Designing a minibinder against a Hymenobacter DUF1735 domain-containing protein

The target is a DUF1735 domain-containing protein from Hymenobacter, represented by this sequence: MFSCEKDFGNNLGPLEDSVADIPVTVTNAEFFERYPGVTTSVAAGGNINIQLAIPADKGKIKQITKVATGTATSLNFTNLNSTAASTSYNTAPIPGNGSNTITFTTTLKDYLPYRVRVGTSAGPIGPKAGTPAVDTIPVPSTTAVPTDIGFYFRIELEDGTILIPMPVRVRVIP

The starting design is a minibinder of 80 residues: MSLVFKIRRDDTGRKDIVYVYDEREVNDEYVFYKGFLIRDGIVKMIEFYAYEDEDGNLRATNVREDDAPEPYTARVRRLR

The two are predicted to dock like this:
Amino acid sequence: MFSCEKDFGNNLGPLEDSVADIPVTVTNAEFFERYPGVTTSVAAGGNINIQLAIPADKGKIKQITKVATGTATSLNFTNLNSTAASTSYNTAPIPGNGSNTITFTTTLKDYLPYRVRVGTSAGPIGPKAGTPAVDTIPVPSTTAVPTDIGFYFRIELEDGTILIPMPVRVRVIP
Amino acid sequence: MSLVFKIRRDDTGRKDIVYVYDEREVNDEYVFYKGFLIRDGIVKMIEFYAYEDEDGNLRATNVREDDAPEPYTARVRRLR
């Protein structure tokens, strides 16, 4: 009887096999379209604020090890999965504060150089303007055409557990 | 709250945890799910049709992973 082999090929990778089912919530979500969403207003400065939490009895967040962006029309983890430094939105891990929550902040102005570096897989960009033409921050959503950026997170808990939550939809509004 | 399954591939016994982001009722028997799993530090997209067998056990058929050449069948258990 080959009990270990019958049990599973995935037992060869212990850290990957130990992925826990710990829910991650976006506590400041404003809406939910298949996954949680927040808005960023161009008029208010294009600020992006994403508050993440796990249940308080499930541990503490040590850090966000990687942030990446993508399109929001469908999920695509290519940039988050990549080991290339250029696909990382953050230049260093984002430390927690000893609690079950963590806040990620950025701006549309900070998003732009990332989107230009990574390309269309990172999400929307505004129309090229000027002479020579240059890319700009994403154009705000219209009634017919939403302008959404997908933000993807890799989170490490203080006990070493890795969580990859549902991505966050950031909708650009005037 | 996300729907979460434990999935066990029939031919290999390999287990994964699948985080669902889309659910569509196909008919009275089948539900189609789209989700992702994490294996070896890599996120993989996955989709499948789920149904209950004669014994009331939840099964999955036509399970497709984004890097796999062939679909497979599996056993599933709802975790959340």
């Amino acid at each position: 009887m080959f009990s270990c082999e019958k049990d599973f090929g995935n037992n060869l990778g212990p850290l990957e096999d130990s992925v826990a089912d710990i829910p991650v919530t976006v506590t400041n979500a404003e809406f939910f379209e298949r996954y949680p969403g927040v808005t960023t207003s161009v008029a208010a400065g294009g600020n992006i604020n994403i508050q993440l939490a796990i249940p308080a009895d499930k541990g503490k967040i040590k850090q966000i090890t990687k942030v990446a962006t993508g399109t929001a029309t469908s999920l695509n983890f290519t940039n988050l999965n990549s080991t290339a430094a250029s696909t990382s939105y953050n230049t260093a891990p984002i430390p927690g504060n000893g609690s079950n929550t963590i806040t990620f902040t950025t701006t549309l102005k900070d998003y732009l150089p990332y989107r230009v570096r990574v390309g269309t897989s990172a999400g929307p960009i505004g129309p090229k303007a000027g002479t020579p033409a240059v890319d700009t921050i994403p154009v705000p959503s219209t009634t017919a055409v939403p302008t959404d950026i997908g933000f993807y997170f890799r989170i490490e808990l203080e006990d070493g557990t890795i969580l990859i939550p549902m991505p966050v939809r950031v909708r650009v509004i005037p | 709250m996300s729907l979460v399954f434990k999935i066990r591939r029939d031919d290999t016994g390999r287990k994964d945890i699948v985080y669902v982001y889309d659910e569509r009722e196909v008919n009275d028997e089948y539900v189609f799910y789209k989700g992702f799993l994490i294996r070896d530090g890599i996120v993989k997209m996955i989709e499948f049709y789920a149904y209950e067998d004669e014994d009331g056990n939840l099964r999955a058929t036509n399970v497709r992973e984004d890097d796999a050449p062939e679909p497979y069948t599996a056993r599933v258990r709802r975790l959340r």

All structures and binding outcomes here are computer predictions rather than measurements.

The first variant carries R80K, at the very end of the binder, and its predicted hold on the target is far weaker. In the starting design, Arg80 forms a salt bridge with the target's Asp21 and rests against both that residue and Pro23. With lysine, the binder cannot be placed reliably, so there are no new contacts to compare. Since lysine keeps the positive charge, arginine's reach or its flat guanidinium group may be what matters. The starting design remains the parent, the design on which the next variant is built.

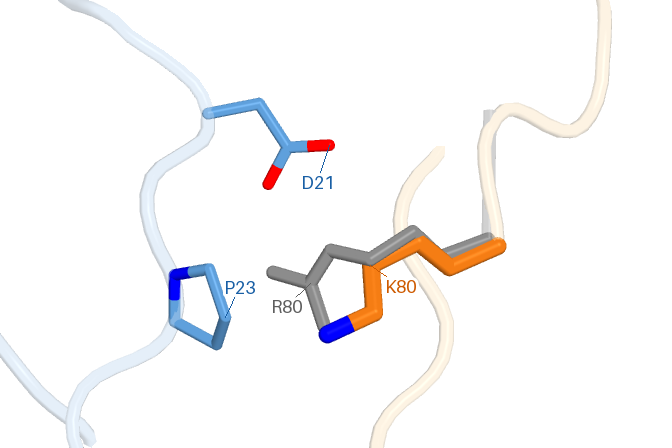
R80K laid onto the parent's pose, with the old side chain in gray, the new one in orange and the target's Asp21 and Pro23 in blue. Throughout, dashed lines are the polar contacts of just the one model drawn; the discussion ignores those that don't recur across predictions.

If L79I is introduced one position earlier, binding is expected to stay about the same. Leucine only grazes the target's Asp21, and so does isoleucine, which suggests that the branching of this side chain matters little. The binder shifts and its Arg80 loses contact with the target's Pro23, at no clear cost. Leu79 stays.

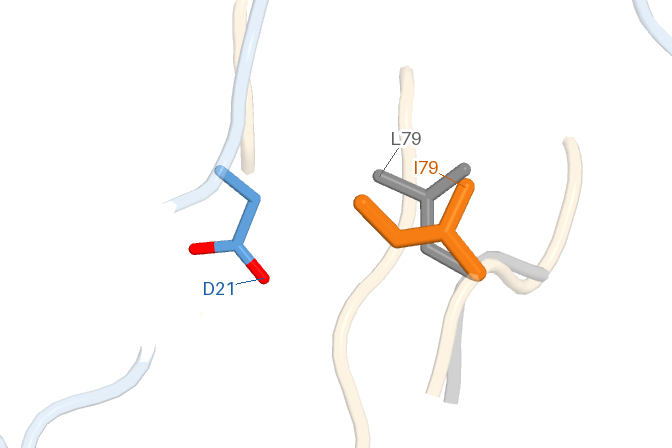
L79I beside the target's Asp21, with the parent laid onto the new pose.

Computationally, the binder carrying K15E and M45I binds more favorably than the parent. On the binder's second strand, Lys15 has no lasting contact with the target, while glutamate brushes the target's Ser18. On the fourth strand, isoleucine at 45 leans on the target's Phe77 as methionine does. The pose adjusts, bringing the binder's Phe36 against the target's Ile164. That added hydrophobic contact may help, though neither substitution can be credited alone. Both are carried forward.

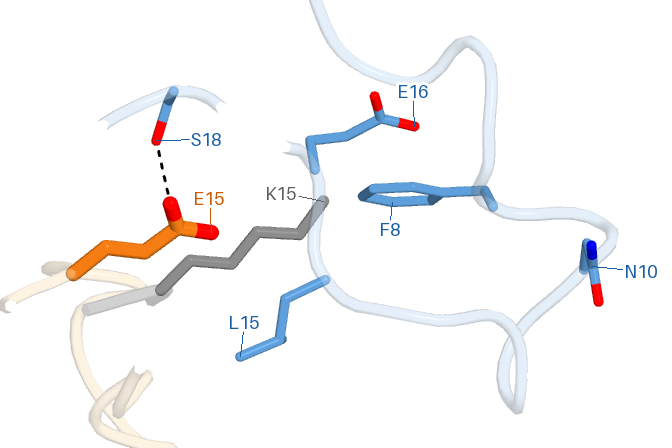
K15E with the target's Phe8, Asn10, Leu15, Glu16 and Ser18.

Provided V43A is present, the binder's hold on the target is predicted to tighten. Like valine, alanine at this fourth-strand position sits against the target's Phe77 and Ile164, and its backbone hydrogen bonds to the target's Asn81. The binder resettles so that its Ile42 also meets Asn81. A plausible reading is that the smaller side chain lets the strand fit more snugly while preserving its nonpolar contacts. This variant becomes the parent.

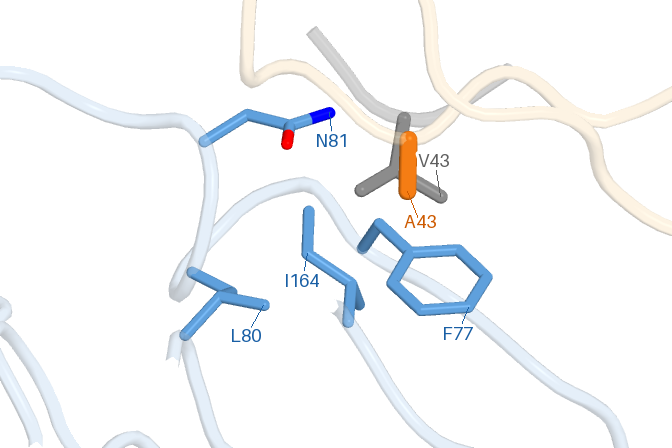
V43A among the target's Phe77, Leu80, Asn81 and Ile164.

Together, I38V and I42K render the binder more potent in its modelled binding. Valine at 38, on the third strand, keeps isoleucine's contact with the target's Ile164, and lysine at 42 still lies against the target's Asn81. The pose moves, but the partners are the same, so the contacts do not explain the gain. Lysine may be a better neighbor for a polar asparagine, although its effect cannot be separated from that of the smaller Val38. Both substitutions are kept.

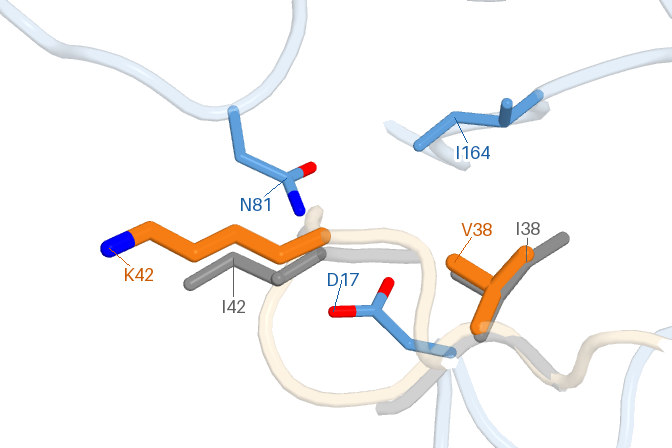
I42K and I38V near the target's Asp17, Asn81 and Ile164, with the parent laid onto the new pose.

Relative to the parent, V4Y, T12L and F36Y make the predicted interaction far weaker. Binder position 4 skims the target's Asp21 either way, and loop position 12 stays out of the interface. Phe36, on the third strand, nestles among the target's Leu75, Phe77, Ile164 and Met166. Tyrosine keeps these partners and adds hydrogen bonds to the target's backbone at Ile164, Pro165 and Met166, but the binder moves and its Ile17 loses the target's Ala20. Fitting a hydroxyl into this greasy patch may cost more than the bonds repay, though the other substitutions could share the blame. All three are dropped.

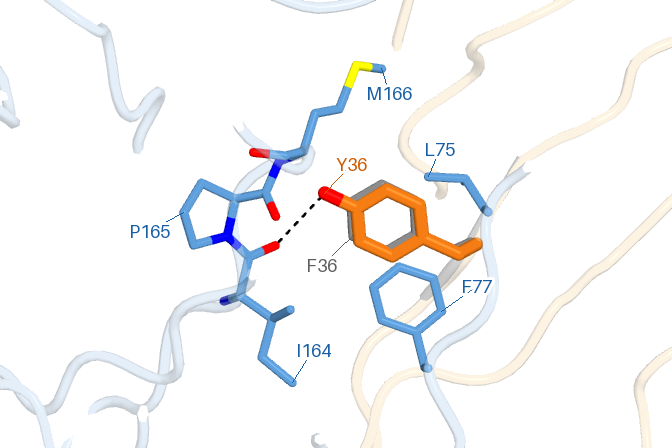
F36Y with the target's Leu75, Phe77, Ile164, Pro165 and Met166, with the parent laid onto the new pose.

In the R75E variant, the binder's computed hold on the target is essentially unchanged. Neither arginine nor glutamate at this seventh-strand position makes a persistent contact, which probably explains why reversing the charge does so little. Elsewhere, the binder's Lys6 gains a hydrogen bond to the backbone of the target's Val19, without evident benefit. The parent keeps Arg75.

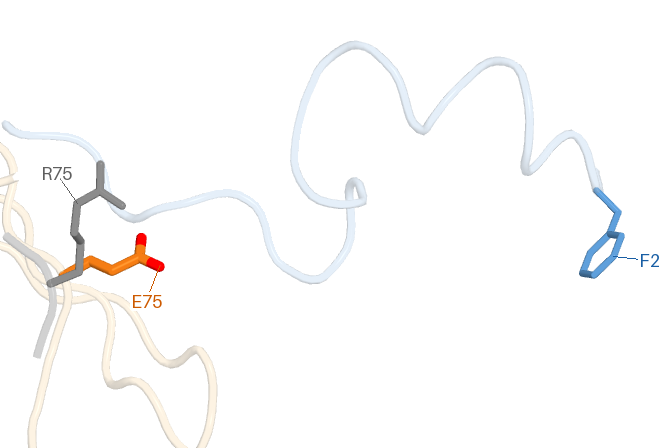
R75E shown with the target's Phe2.

If F36W is introduced, binding is predicted to weaken sharply. Where phenylalanine engages the target's Leu75, Phe77, Ile164 and Met166, tryptophan manages only a glancing contact with Ile164. The binder is displaced, and its Asp22 loses a salt bridge to the target's Arg34. This time position 36 is changed alone, and the likely lesson is that the larger indole ring does not fit the patch, however hydrophobic it is. Phe36 is retained.

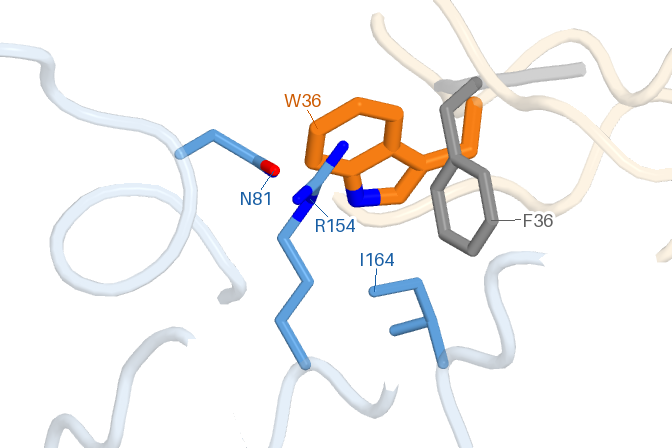
F36W with the target's Asn81, Arg154 and Ile164, with the parent laid onto the new pose.

Computationally, the binder carrying R75W binds comparably to the parent. The pose changes, but tryptophan finds no stable partner on the target, just as arginine finds none. A large aromatic surface presumably offers little when it has nothing to settle against. The substitution is set aside.

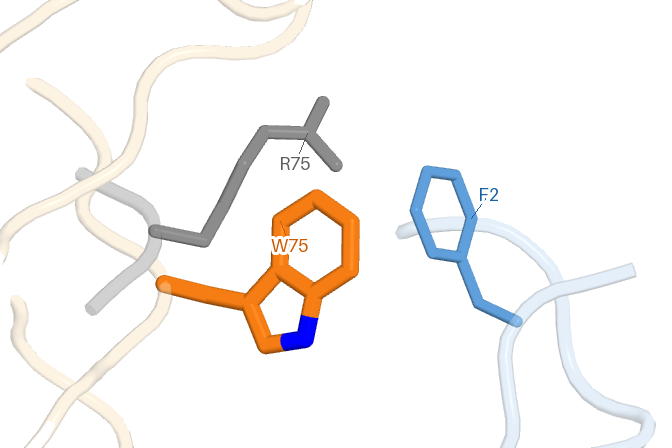
R75W shown with the target's Phe2.

With K42H present, the binder's grip is expected to hold about steady. Histidine lies against the target's Asn81 as lysine does, and in a shifted pose it adds a hydrogen bond to that residue's backbone. Such a bond may merely replace one that both groups could make with water, leaving little net gain. Lys42 stays in the parent.

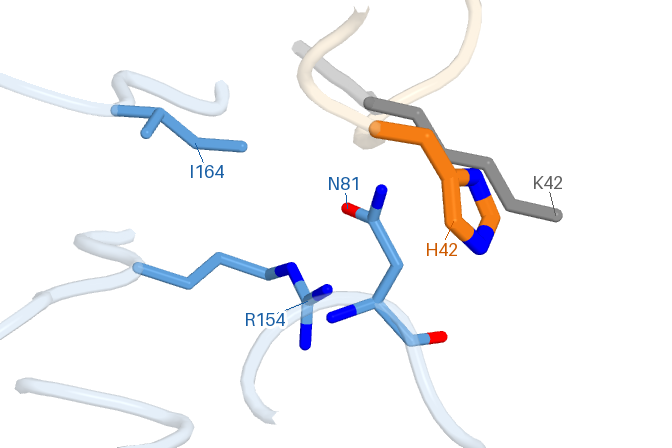
K42H with the target's Asn81, Arg154 and Ile164.

The combination of Y19I, K42T and I45Y is predicted to render the binder far less potent. In the parent, Tyr19 lightly contacts the target's Asp21 and Met166, while Lys42 and Ile45 rest on the target's Asn81 and Phe77, respectively. The variant has no dependable bound arrangement to inspect. A bulky tyrosine at 45 could crowd Phe77, but with three simultaneous changes that is only a guess. None is kept.

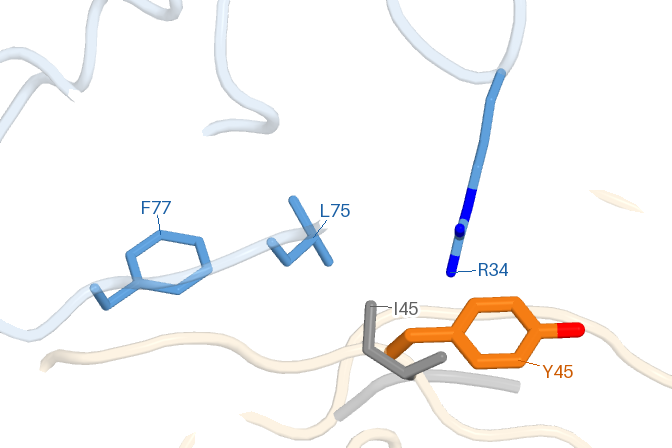
I45Y with the target's Arg34, Leu75 and Phe77.

Relative to the parent, Y19E and R59K make the modelled interaction neither clearly stronger nor weaker. Glutamate at 19, on the second strand, trades tyrosine's faint contacts with the target's Asp21 and Met166 for firmer packing against Met166. Binder position 59 remains uninvolved. As the pose shifts, the binder's Phe36 exchanges the target's Ile164 for Pro165, and the binder's Leu79 settles on Asp21. These gains and losses may roughly cancel, and the parent stands.

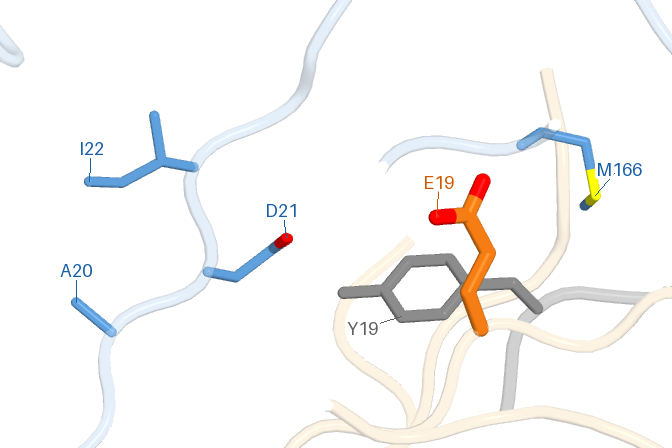
Y19E with the target's Ala20, Asp21, Ile22 and Met166.

In the variant with V20L and A43Q, the predicted hold on the target is much weaker. The parent's Val20 only skims the target's Met166, whereas its Ala43 sits directly against the target's Phe77 and Ile164, with a backbone hydrogen bond to Asn81. No trustworthy pose emerges for the variant. A long, polar glutamine probably suits this spot poorly, which would agree with alanine outperforming valine, although V20L may contribute too. Both are discarded.

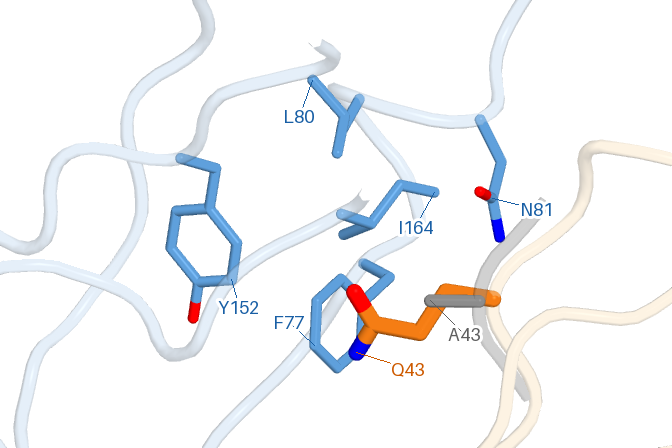
A43Q laid onto the parent's pose, among the target's Phe77, Leu80, Asn81, Tyr152 and Ile164.

If I17D and K42Y are introduced, binding is expected to weaken. Ile17, on the binder's second strand, lies along the target's Val19, Ala20 and Asp21. Aspartate gives up that packing and places a negative charge close to Asp21. Tyrosine at 42 keeps lysine's contact with the target's Asn81, while the binder's Arg80 slips off the target's Pro23 as the pose changes. Repulsion and lost packing at 17 seem the likelier cause, though the substitutions are not tested separately. Neither is adopted.

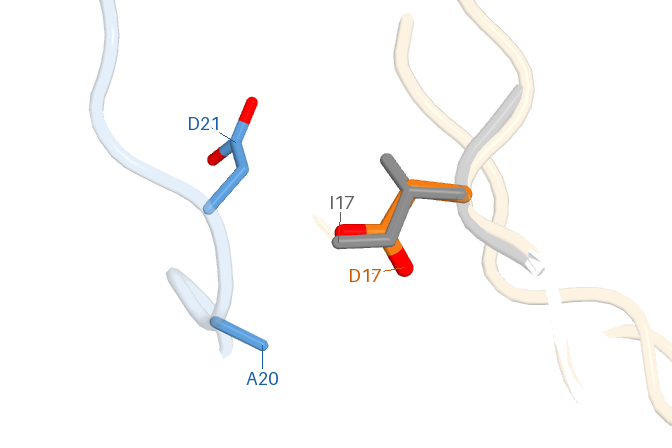
I17D beside the target's Ala20 and Asp21, with the parent laid onto the new pose.

Computationally, the binder carrying F36V binds less favorably than the parent. Valine still reaches the target's Phe77 and Met166 but loses Leu75 and Ile164. In the altered pose, the binder's Arg8 meets the target's Phe8, and the binder's Tyr19 presses on the target's Asp21 and hydrogen bonds to the backbone of neighboring Ile22. The binder's Arg80, however, leaves the target's Pro23. The new contacts apparently cannot make up for an underfilled hydrophobic patch, and Phe36 stays.

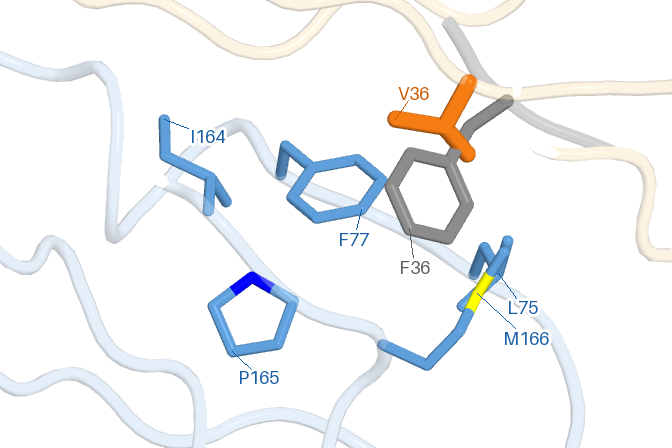
F36V with the target's Leu75, Phe77, Ile164, Pro165 and Met166.

With E15D present, the binder's hold is predicted to stay much as it is. Glu15 has no consistent contact in the current parent, and the shorter aspartate just brushes the target's Leu15 and Ser18. The binder shifts, bringing its Lys6 against the target's Leu15. Shortening an acidic side chain at the rim of the interface seems to matter little, and Glu15 is retained.

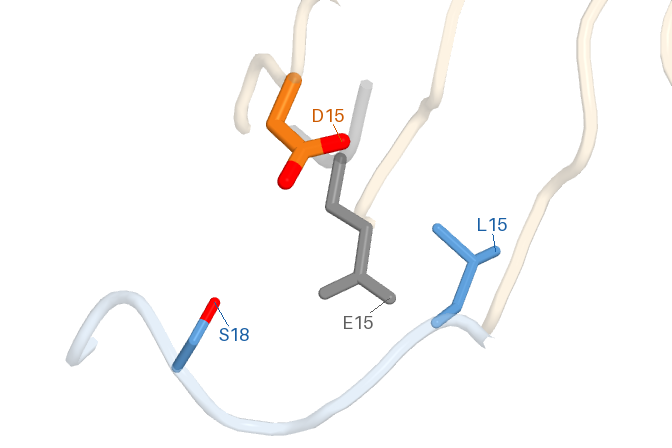
E15D with the target's Leu15 and Ser18.

Together, Y19R, G35A and K44Y render the binder more potent in its predicted binding. Arginine at 19 replaces tyrosine's light contacts with a salt bridge to the target's Asp21. Alanine at 35, like glycine, has no regular partner, and tyrosine at 44 grazes the target's Asn81 where lysine makes no lasting contact. In the new pose, the binder's Phe36 extends to the target's Pro167, and the binder's Arg75 and Arg77 lie against the target's Phe8. The salt bridge is an appealing explanation, but it is not isolated, and the earlier tolerance of glutamate at 19 suggests that charge alone does not decide matters there. All three substitutions are kept.

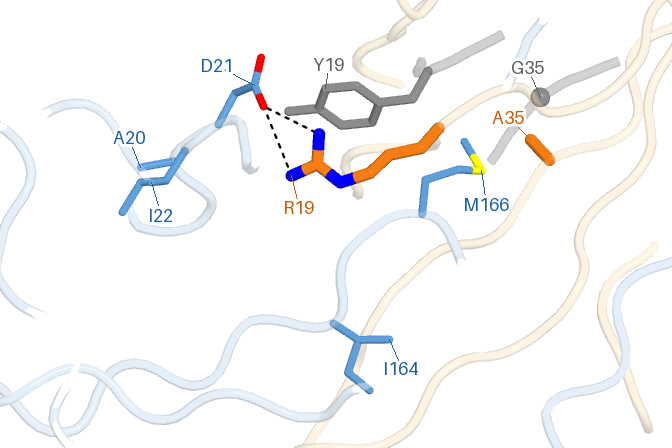
Y19R and G35A with the target's Ala20, Asp21, Ile22, Ile164 and Met166.

That variant is the best design overall, with a confidently modelled interface and far better predicted binding than the starting design. It carries K15E, Y19R, G35A, I38V, I42K, V43A, K44Y and M45I.

Its sequence is: MSLVFKIRRDDTGREDIVRVYDEREVNDEYVFYKAFLVRDGKAYIIEFYAYEDEDGNLRATNVREDDAPEPYTARVRRLR

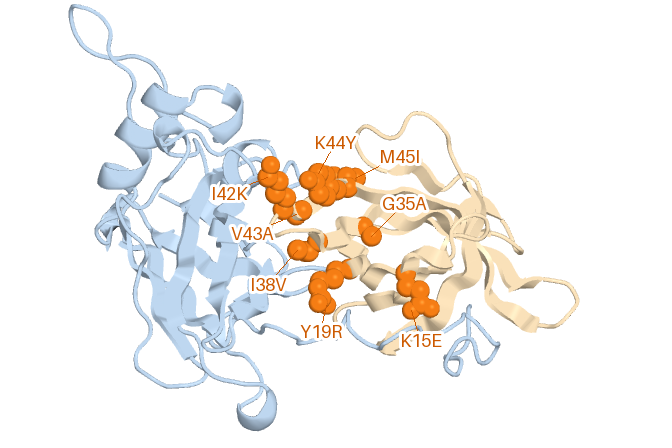
The whole final complex, with the target in pale blue, the binder in pale orange and the side chains that differ from the start as orange spheres.

The predictions favor a binder that closely fits the hydrophobic patch formed by the target's Leu75, Phe77 and Ile164 through Pro167. At binder position 36 they prefer phenylalanine: valine appears too small, tryptophan appears too large, and the variant containing tyrosine fares badly despite its extra hydrogen bonds. Around that ring they favor compact nonpolar side chains. The evidence is clearest for alanine at 43, whose backbone bonds to the target's Asn81, while the binder's Val38 and Ile45 each arrive alongside another change. The binder's Tyr21, never varied, also covers the target's Leu75 and Met166.

Along the target's loop from Val19 to Pro23, the favored arrangement is a nonpolar residue at binder position 17, with arginines at 19 and 80 pairing with the target's Asp21. Arg80 has the most direct support, since even lysine fails to replace it. Other binder positions are more forgiving: 42 accepts lysine or histidine, 15 either acidic residue, and 79 leucine or isoleucine. Position 75 tolerates very different side chains, though it is tested only before it comes to rest on the target's Phe8.

The predictions argue against resizing the binder's Phe36 or replacing its Arg80 and, more tentatively, against bulk at 43 or 45 and a negative charge at 17. Extra hydrogen bonds alone bring no dependable gain in predicted binding, so the fit against the hydrophobic patch is the first thing to preserve.